Interviewer: Which surface of the target does this binder cover?

Designer: It covers a strand of the DNA-binding transcriptional regulator HcaR from Gammaproteobacteria, together with the loop leading into that strand and neighbouring helices. All structures here, and all judgments of whether binding rises, falls or holds, are computed rather than measured.

Interviewer: The target sequence is: MSQTELANCFALLNQQIPNLLLELVDHNAPADARLTLDMFKAEDEIFLPLWDEDYVLCMLPDHPLAQLEKVTPAELHLHDFIECPPCEAHQQTIGLLACDGLAVNLVAKAEHKTQVMHLVQAGLGISFLPTGVLETAQQLVTVPLDGPRMFRRLGLCYPANKTLNPALSAAVKVLSQYNQHKVK

The starting minibinder, 67 residues long, is: GRVKVKADDKDAREFRNRYLKENLSSDEYEFRGLYLAFESEEDAEEFVEALRSSEEVDADGYTIERE

This is the structural model for those sequences.
């Protein structure tokens, strides 16, 4: 996820809730709320949208597709591709290619977007990466995919059917103003 | 965005992708994560009707939400 957007959210909380104690925990640990994708919201949760990150095709500068202004799905055919399951942009693109009997050449899989980025930097292939991950990228190029907009939505998930503690209630109110300027 | 649709299994994803390729241009829809959303409410309603009428996809193979 974008380190810039995340830091802006924490800075806003710190500025407007001066006695707030933030405890950042592992994704499997018990927590009052979680920062996640909208698609991972449970039925008993509220999702507060915070920012969006577009998926872009990412490659080394010397890759054959790097010289194009945009890449069609068909032009991906038989190129070496790195997968990060689950990957929304990868799933959609592969599915649309399969309708035409086309495919990419899958050369690696990674569990994390940052690992995918490192494999692209190593020259193993190309991949879709969200713009927030690419903030730390070095010597990579991005090329737009000619197709539907593909993006992910980051936000705060918290319980719907439970009285929120005062700190969480205050945090939700503060972060709602961040949402007004970042999510279209 | 008034209606968004998530394909929860392989059959729903294959139906969705085929429908989109055959019936819509890429500027008429978008993917927000695994959610498909449409430029127009009419396109969304037509897709939902097609999806619900499909013999290829079970009702628990997809999730329809309104935001």
């Amino acid at each position: 996820m974008s380190q810039t957007e995340l830091a802006n959210c924490f800075a806003l909380l710190n500025q407007q809730i001066p006695n707030l104690l933030l405890e950042l925990v592992d994704h499997n640990a018990p927590a009052d709320a979680r920062l996640t994708l909208d698609m991972f919201k449970a039925e008993d949760e509220i999702f507060l949208p915070l920012w969006d990150e577009d998926y872009v095709l990412c490659m080394l500068p010397d890759h054959p597709l790097a010289q194009l202004e945009k890449v069609t799905p068909a032009e991906l055919h038989l190129h070496d591709f790195i997968e990060c399951p689950p990957c929304e942009a990868h799933q959609q693109t592969i599915g649309l290619l399969a309708c035409d009997g086309l495919a990419v050449n899958l050369v690696a899989k990674a569990e994390h977007k940052t690992q995918v980025m490192h494999l692209v930097q190593a020259g193993l292939g190309i991949s879709f990466l969200p713009t927030g991950v690419l903030e730390t990228a070095q010597q990579l190029v991005t090329v737009p995919l000619d197709g539907p907009r593909m993006f992910r939505r980051l936000g705060l998930c918290y319980p719907a059917n439970k009285t929120l503690n005062p700190a969480l209630s205050a945090a939700v109110k503060v972060l709602s103003q961040y949402n007004q300027h970042k999510v279209k | 965005g008034r209606v968004k649709v998530k394909a929860d299994d392989k059959d729903a994803r294959e139906f969705r992708n085929r429908y989109l390729k055959e019936n819509l241009s890429s500027d008429e829809y978008e993917f927000r994560g695994l959610y498909l959303a449409f430029e127009s409410e009419e396109d969304a309603e037509e897709f939902v009707e097609a999806l619900r009428s499909s013999e290829e996809v079970d009702a628990d193979g997809y999730t329809i939400e309104r935001e």

How do they meet?

Designer: Binder Phe31 and Gly33 form backbone hydrogen bonds with target Phe151, and Phe31 also with target Arg149. Binder Arg32 and Lys21 make salt bridges to target Asp38 and Asp100 respectively.

Interviewer: Is the p.Asn17His/p.Tyr29Ile mutant predicted to outperform the starting design?

Designer: No, it is predicted to underperform badly. Asn17, in the binder's first helix, lies against target Gly95 and Leu96, while Tyr29, in its second strand, rests on target Pro148. With both replaced, no reliable binding arrangement emerges, and this pair alone cannot separate their effects.

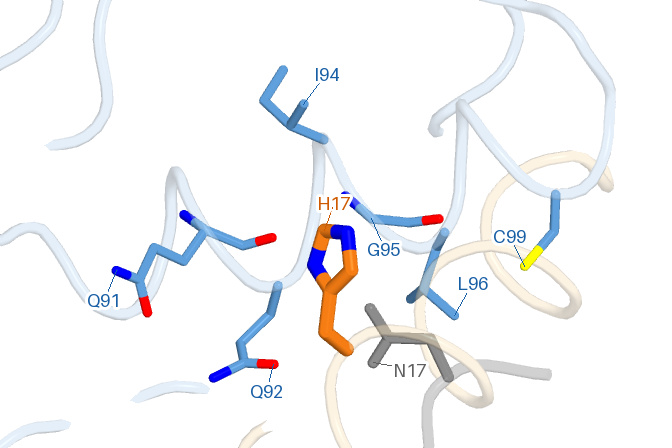
Binder p.Asn17His near target Gly95 and Leu96, with the old side chain gray, the new one orange and target residues blue. The close-ups each come from a single predicted structure, whose polar contacts are dashed; some don't hold up in repeat predictions, and the text doesn't count them.

Interviewer: Does p.Arg18Glu compromise predicted recognition of the target?

Designer: Yes, modelled recognition suffers severely. Arg18, in the binder's first helix, only grazes target Cys99, yet reversing its charge leaves the binder's placement uncertain. That slight contact does not explain so large a loss.

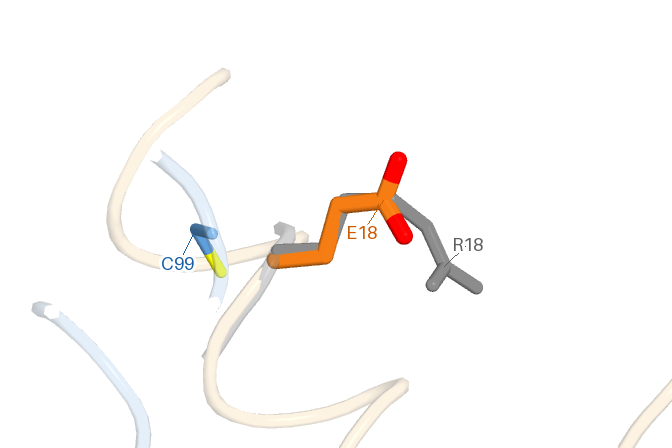
Binder p.Arg18Glu beside target Cys99.

Interviewer: Tell me whether p.Asn17Ala improves predicted affinity.

Designer: No, predicted affinity drops sharply, and the mutant has no dependable fit. Alanine removes the amide from a residue touching target Gly95 and Leu96, so the starting design may rely on that extra packing.

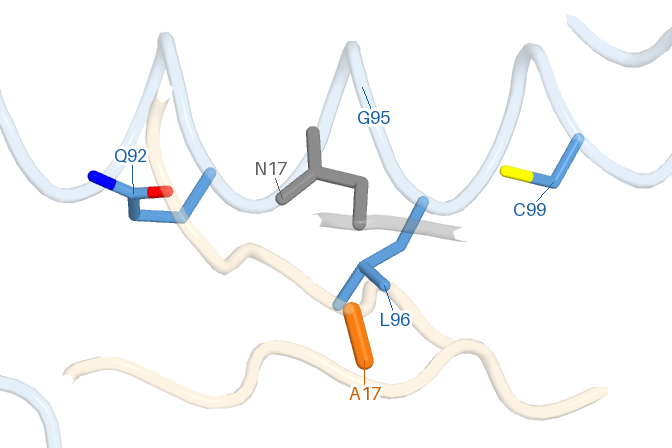
Binder p.Asn17Ala near target Gln92, Gly95, Leu96 and Cys99.

Interviewer: Is p.Glu30Pro/p.Phe31Leu/p.Tyr35His likely to gain or lose affinity?

Designer: It is expected to lose a great deal, with no convincing complex. In the binder's second strand, Glu30 contacts target Arg149 and Phe151, and Phe31 contacts target Gln92, Pro148 and Met150. Tyr35, in the third strand, has no lasting partner. Proline could distort the strand and leucine could fill less space, but neither cause is isolated.

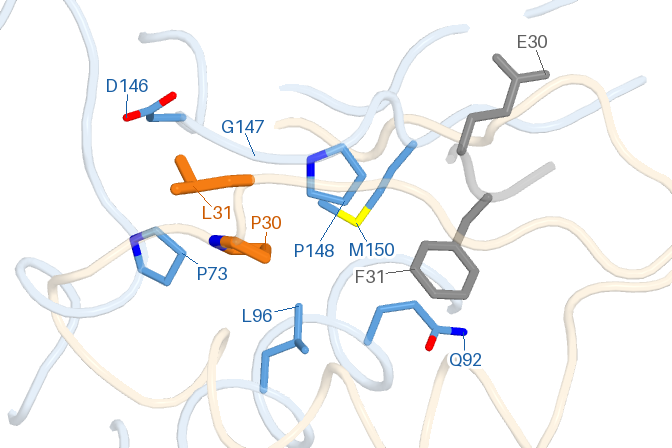
Binder p.Glu30Pro/p.Phe31Leu near target Gln92, Pro148 and Met150.

Interviewer: Would p.Glu30Leu be expected to bind less well than the running best?

Designer: Yes, far less well in the prediction. Binder Glu30 lies against target Arg149 and Phe151, whereas the leucine mutant finds no settled position. A branched aliphatic side chain may be a poor match for those flat guanidinium and aromatic groups.

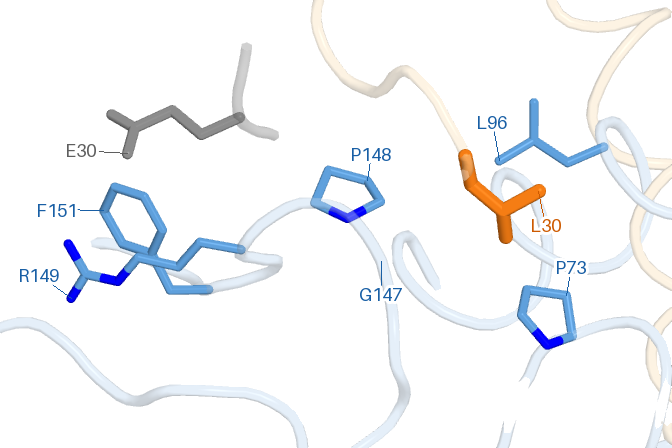
Binder p.Glu30Leu beside target Arg149 and Phe151.

Interviewer: Is it correct that p.Arg32Lys outperforms the running best in modelled binding?

Designer: No, it is predicted to fall far short. Arg32, in the binder's second strand, pairs with target Asp38 and lies against target Phe151 and Arg153, despite sharing the latter's charge. Lysine keeps the charge but yields no trustworthy complex, suggesting that arginine's broad, flat end matters.

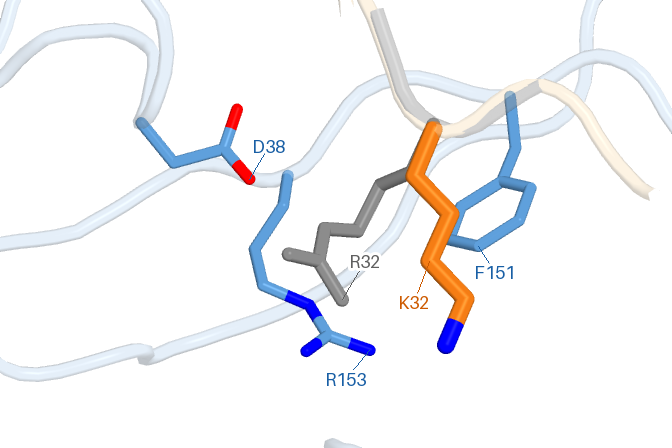
Binder p.Arg32Lys among target Asp38, Phe151 and Arg153.

Interviewer: Does p.Ser26Gly/p.Gly33Asn/p.Tyr35Arg compromise computed recognition?

Designer: Yes, predicted recognition is heavily compromised, and the new contacts cannot be assigned. In the binder's loops, Ser26 touches target Gly147 and Pro148, and Gly33 bonds to the backbone of target Phe151. Glycine could loosen one loop and asparagine crowd the other, while Arg35 adds charge. Any of them might contribute.

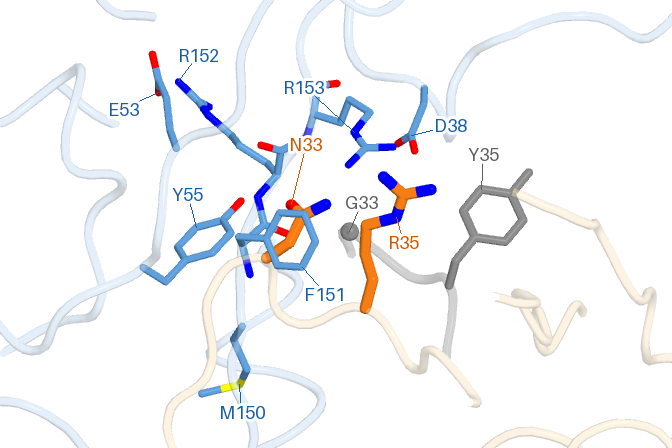
Binder p.Gly33Asn/p.Tyr35Arg near target Asp38, Phe151 and Arg153.

Interviewer: Does p.Tyr29Ile alone improve predicted affinity?

Designer: No, computed affinity falls steeply, leaving no clear docking position. Aromatic rings stack well against proline, so isoleucine probably cannot reproduce the fit of binder Tyr29 on target Pro148.

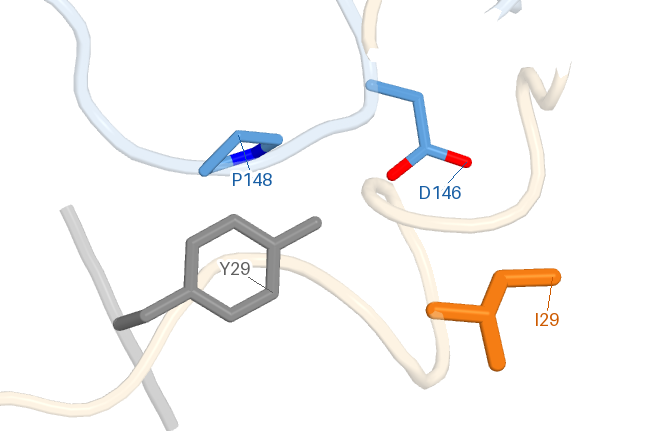
Binder p.Tyr29Ile near target Asp146 and Pro148.

Interviewer: Assess whether p.Ser26Thr is likely to gain or lose affinity.

Designer: A large loss is predicted. Binder Ser26 sits against target Gly147 and Pro148, and one extra methyl group leaves the complex poorly defined. Branching so near the backbone may be awkward where the two loops meet.

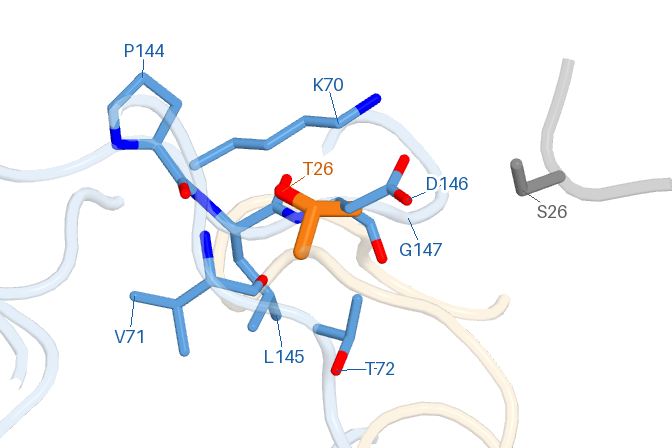
Binder p.Ser26Thr near target Leu145, Asp146 and Gly147.

Interviewer: Would p.Lys6Ser be predicted to bind less well than the running best?

Designer: Yes, it is predicted to bind much less well, with no secure placement. Lys6, in the binder's first strand, has no consistent target contact, so the contacts leave this unexplained.

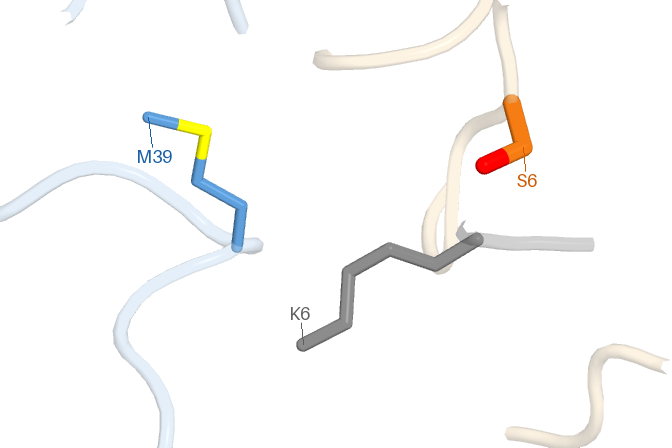
Binder p.Lys6Ser with target Met39.

Interviewer: Is p.Arg18Glu/p.Phe31Gln/p.Tyr35Phe expected to outperform the running best?

Designer: No, its modelled binding is far poorer and its position unresolved, so the starting design remains the running best. Glutamine puts a polar amide where the binder's ring meets target Gln92, Pro148 and Met150, and Phe35 lacks tyrosine's hydroxyl. However, p.Arg18Glu is damaging alone, so neither can be singled out.

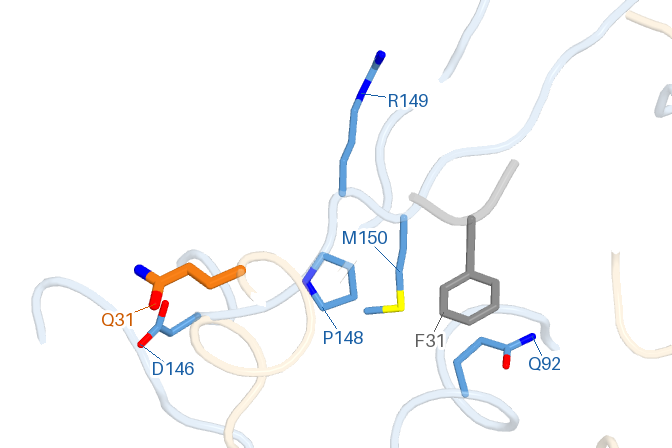
Binder p.Phe31Gln near target Gln92, Pro148 and Met150.

Interviewer: Does p.Tyr35Trp compromise modelled recognition?

Designer: No, predicted recognition improves, and this mutant becomes the running best. Neither tyrosine nor the larger tryptophan holds a steady target contact from the third strand, and binder Asn17 loses its contact with target Gly95. Tryptophan might support the binder's own fold, but the interface does not explain the gain.

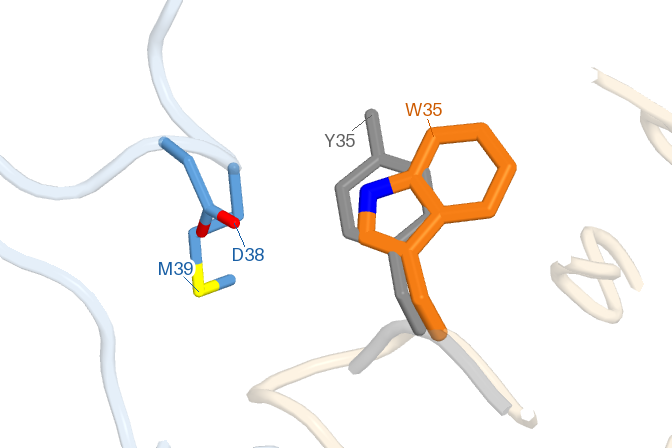
Binder p.Tyr35Trp with target Asp38 and Met39.

Interviewer: With Trp35 retained, tell me whether p.Lys10Glu/p.Ser26Asp improves predicted affinity.

Designer: Yes, predicted affinity improves, and both replacements carry forward. Binder position 10, in the first helix, has no regular target partner before or after. Asp26 keeps serine's contacts with target Gly147 and Pro148, though it brings a negative charge near target Asp146. Aspartate often suits tight turns, but these contacts reveal neither the reason nor which replacement helps.

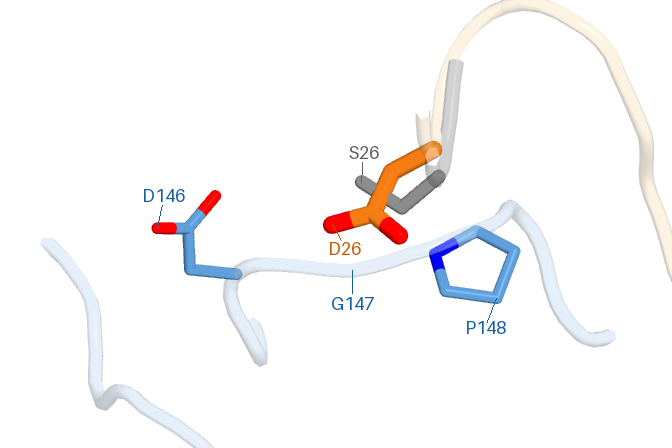
Binder p.Ser26Asp beside target Asp146, Gly147 and Pro148.

Interviewer: Is p.Glu30Phe likely to gain or lose affinity?

Designer: It is expected to lose affinity, so binder Glu30 stays. Phenylalanine touches the same target residues, Arg149 and Phe151. Its flat ring apparently fits, but a wholly nonpolar side chain may be a poorer neighbour for the arginine.

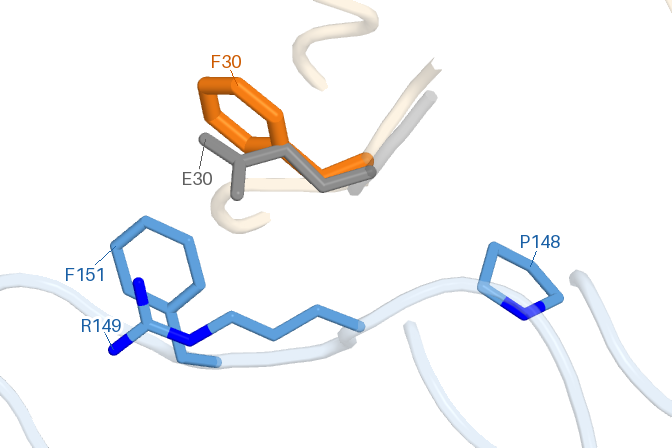
Binder p.Glu30Phe beside target Pro148, Arg149 and Phe151.

Interviewer: Would p.Phe31Leu alone be expected to bind less well than the running best?

Designer: Yes, predicted binding is far weaker, with no reliable arrangement. Binder Phe31 nestles among target Gln92, Pro148 and Met150 while its backbone bonds to target Arg149 and Phe151. Leucine is also hydrophobic, so the ring's size and shape probably help hold that pairing in place.

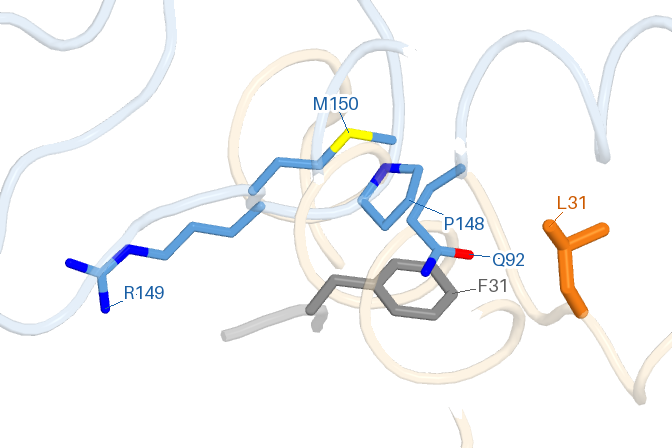
Binder p.Phe31Leu among target Gln92, Pro148, Arg149 and Met150.

Interviewer: Is it correct that p.Lys21His/p.Glu30Tyr/p.Leu34Pro outperforms the running best in modelled binding?

Designer: Yes, it is predicted to outperform it, and all three replacements are kept. In the binder's first helix, His21 trades lysine's salt bridge with target Asp100 for a hydrogen bond, and rests against both that residue and target Cys99. Tyr30 retains contact with target Arg149 and Phe151, and Pro34, in a loop, with target Met39 and Glu88. Meanwhile, binder Arg16 loses its hydrogen bond to target Gln92, and Phe31 its contact with target Pro148.

Tyrosine offers a ring with a polar tip, and proline may stiffen the loop, but no single replacement can take the credit.

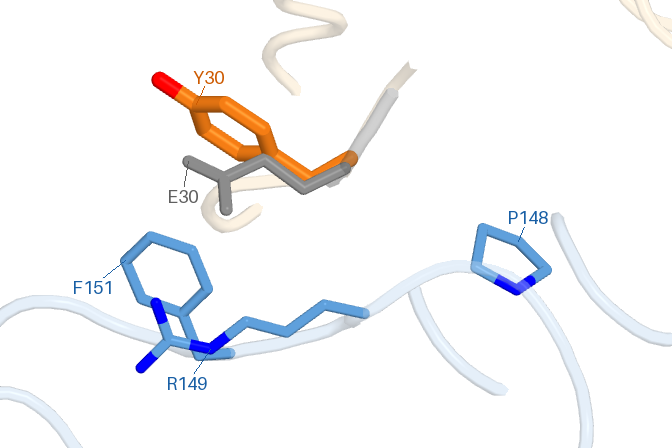
Binder p.Glu30Tyr beside target Pro148, Arg149 and Phe151.

Interviewer: Does p.Asn17Ala compromise predicted recognition in this background?

Designer: No, computed recognition is about the same, and the running best keeps Asn17. Both residues touch target Gly95 here. The same replacement is very costly in the starting design, so the intervening changes may make the interface less dependent on this side chain.

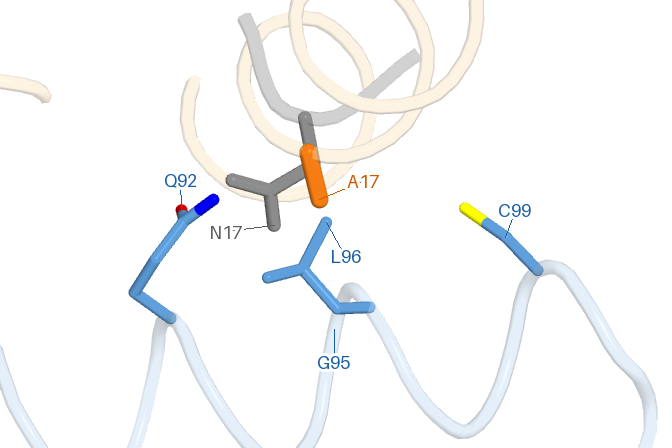
Binder p.Asn17Ala beside target Gly95 and Leu96.

Interviewer: Tell me whether p.His21Arg improves computed affinity.

Designer: Yes, predicted affinity improves, making this the running best. Binder Arg21 replaces histidine's hydrogen bond to target Asp100 with a salt bridge, keeps contact with target Cys99 and reaches target Leu96. Binder Asn17 also gains contact with Leu96, and Phe31 regains target Pro148. Arginine seems to combine lysine's charge pairing with broader packing along the target helix.

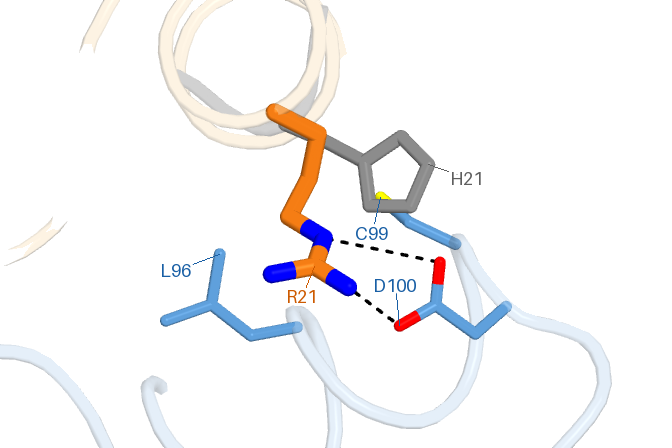
Binder p.His21Arg beside target Leu96, Cys99 and Asp100.

Interviewer: Which design is best overall?

Designer: The one carrying p.Lys10Glu/p.Lys21Arg/p.Ser26Asp/p.Glu30Tyr/p.Leu34Pro/p.Tyr35Trp. It is predicted to bind far better than the start, with a confidently modelled interface.

Its sequence is: GRVKVKADDEDAREFRNRYLRENLSDDEYYFRGPWLAFESEEDAEEFVEALRSSEEVDADGYTIERE

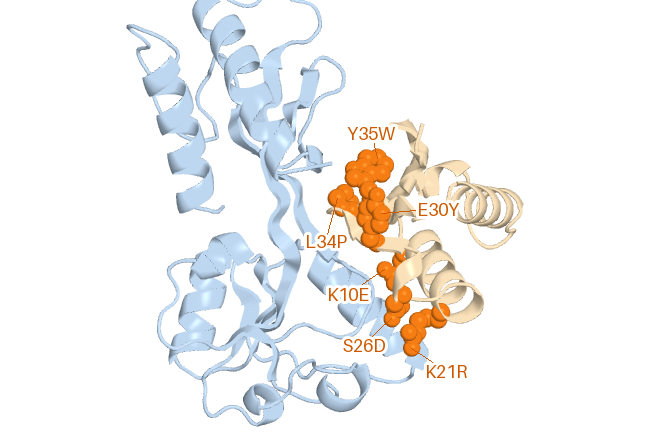
The whole final complex, with the target pale blue, the binder pale orange and side chains that differ from the start as orange spheres.

Interviewer: What does this target want from a binder?

Designer: The predictions favor backbone pairing with target Arg149 and Phe151 through binder Phe31 and Gly33. Around it, they favor aromatic rings at binder positions 29 and 31 against target Pro148, and arginines at 32 and 21 for target Asp38 and Asp100 respectively. Position 30 appears to prefer some polarity, as in glutamate or tyrosine. Glu10, Asp26, Tyr30 and Pro34 are supported only in combinations, while Trp35 helps without a steady contact.

The predictions argue against aliphatic replacements for the rings at binder positions 29 and 31, lysine at 32, threonine at 26, and leucine or phenylalanine at 30. They also favor keeping binder Lys6 and Arg18, at least in the starting background, although neither has much direct contact with the target.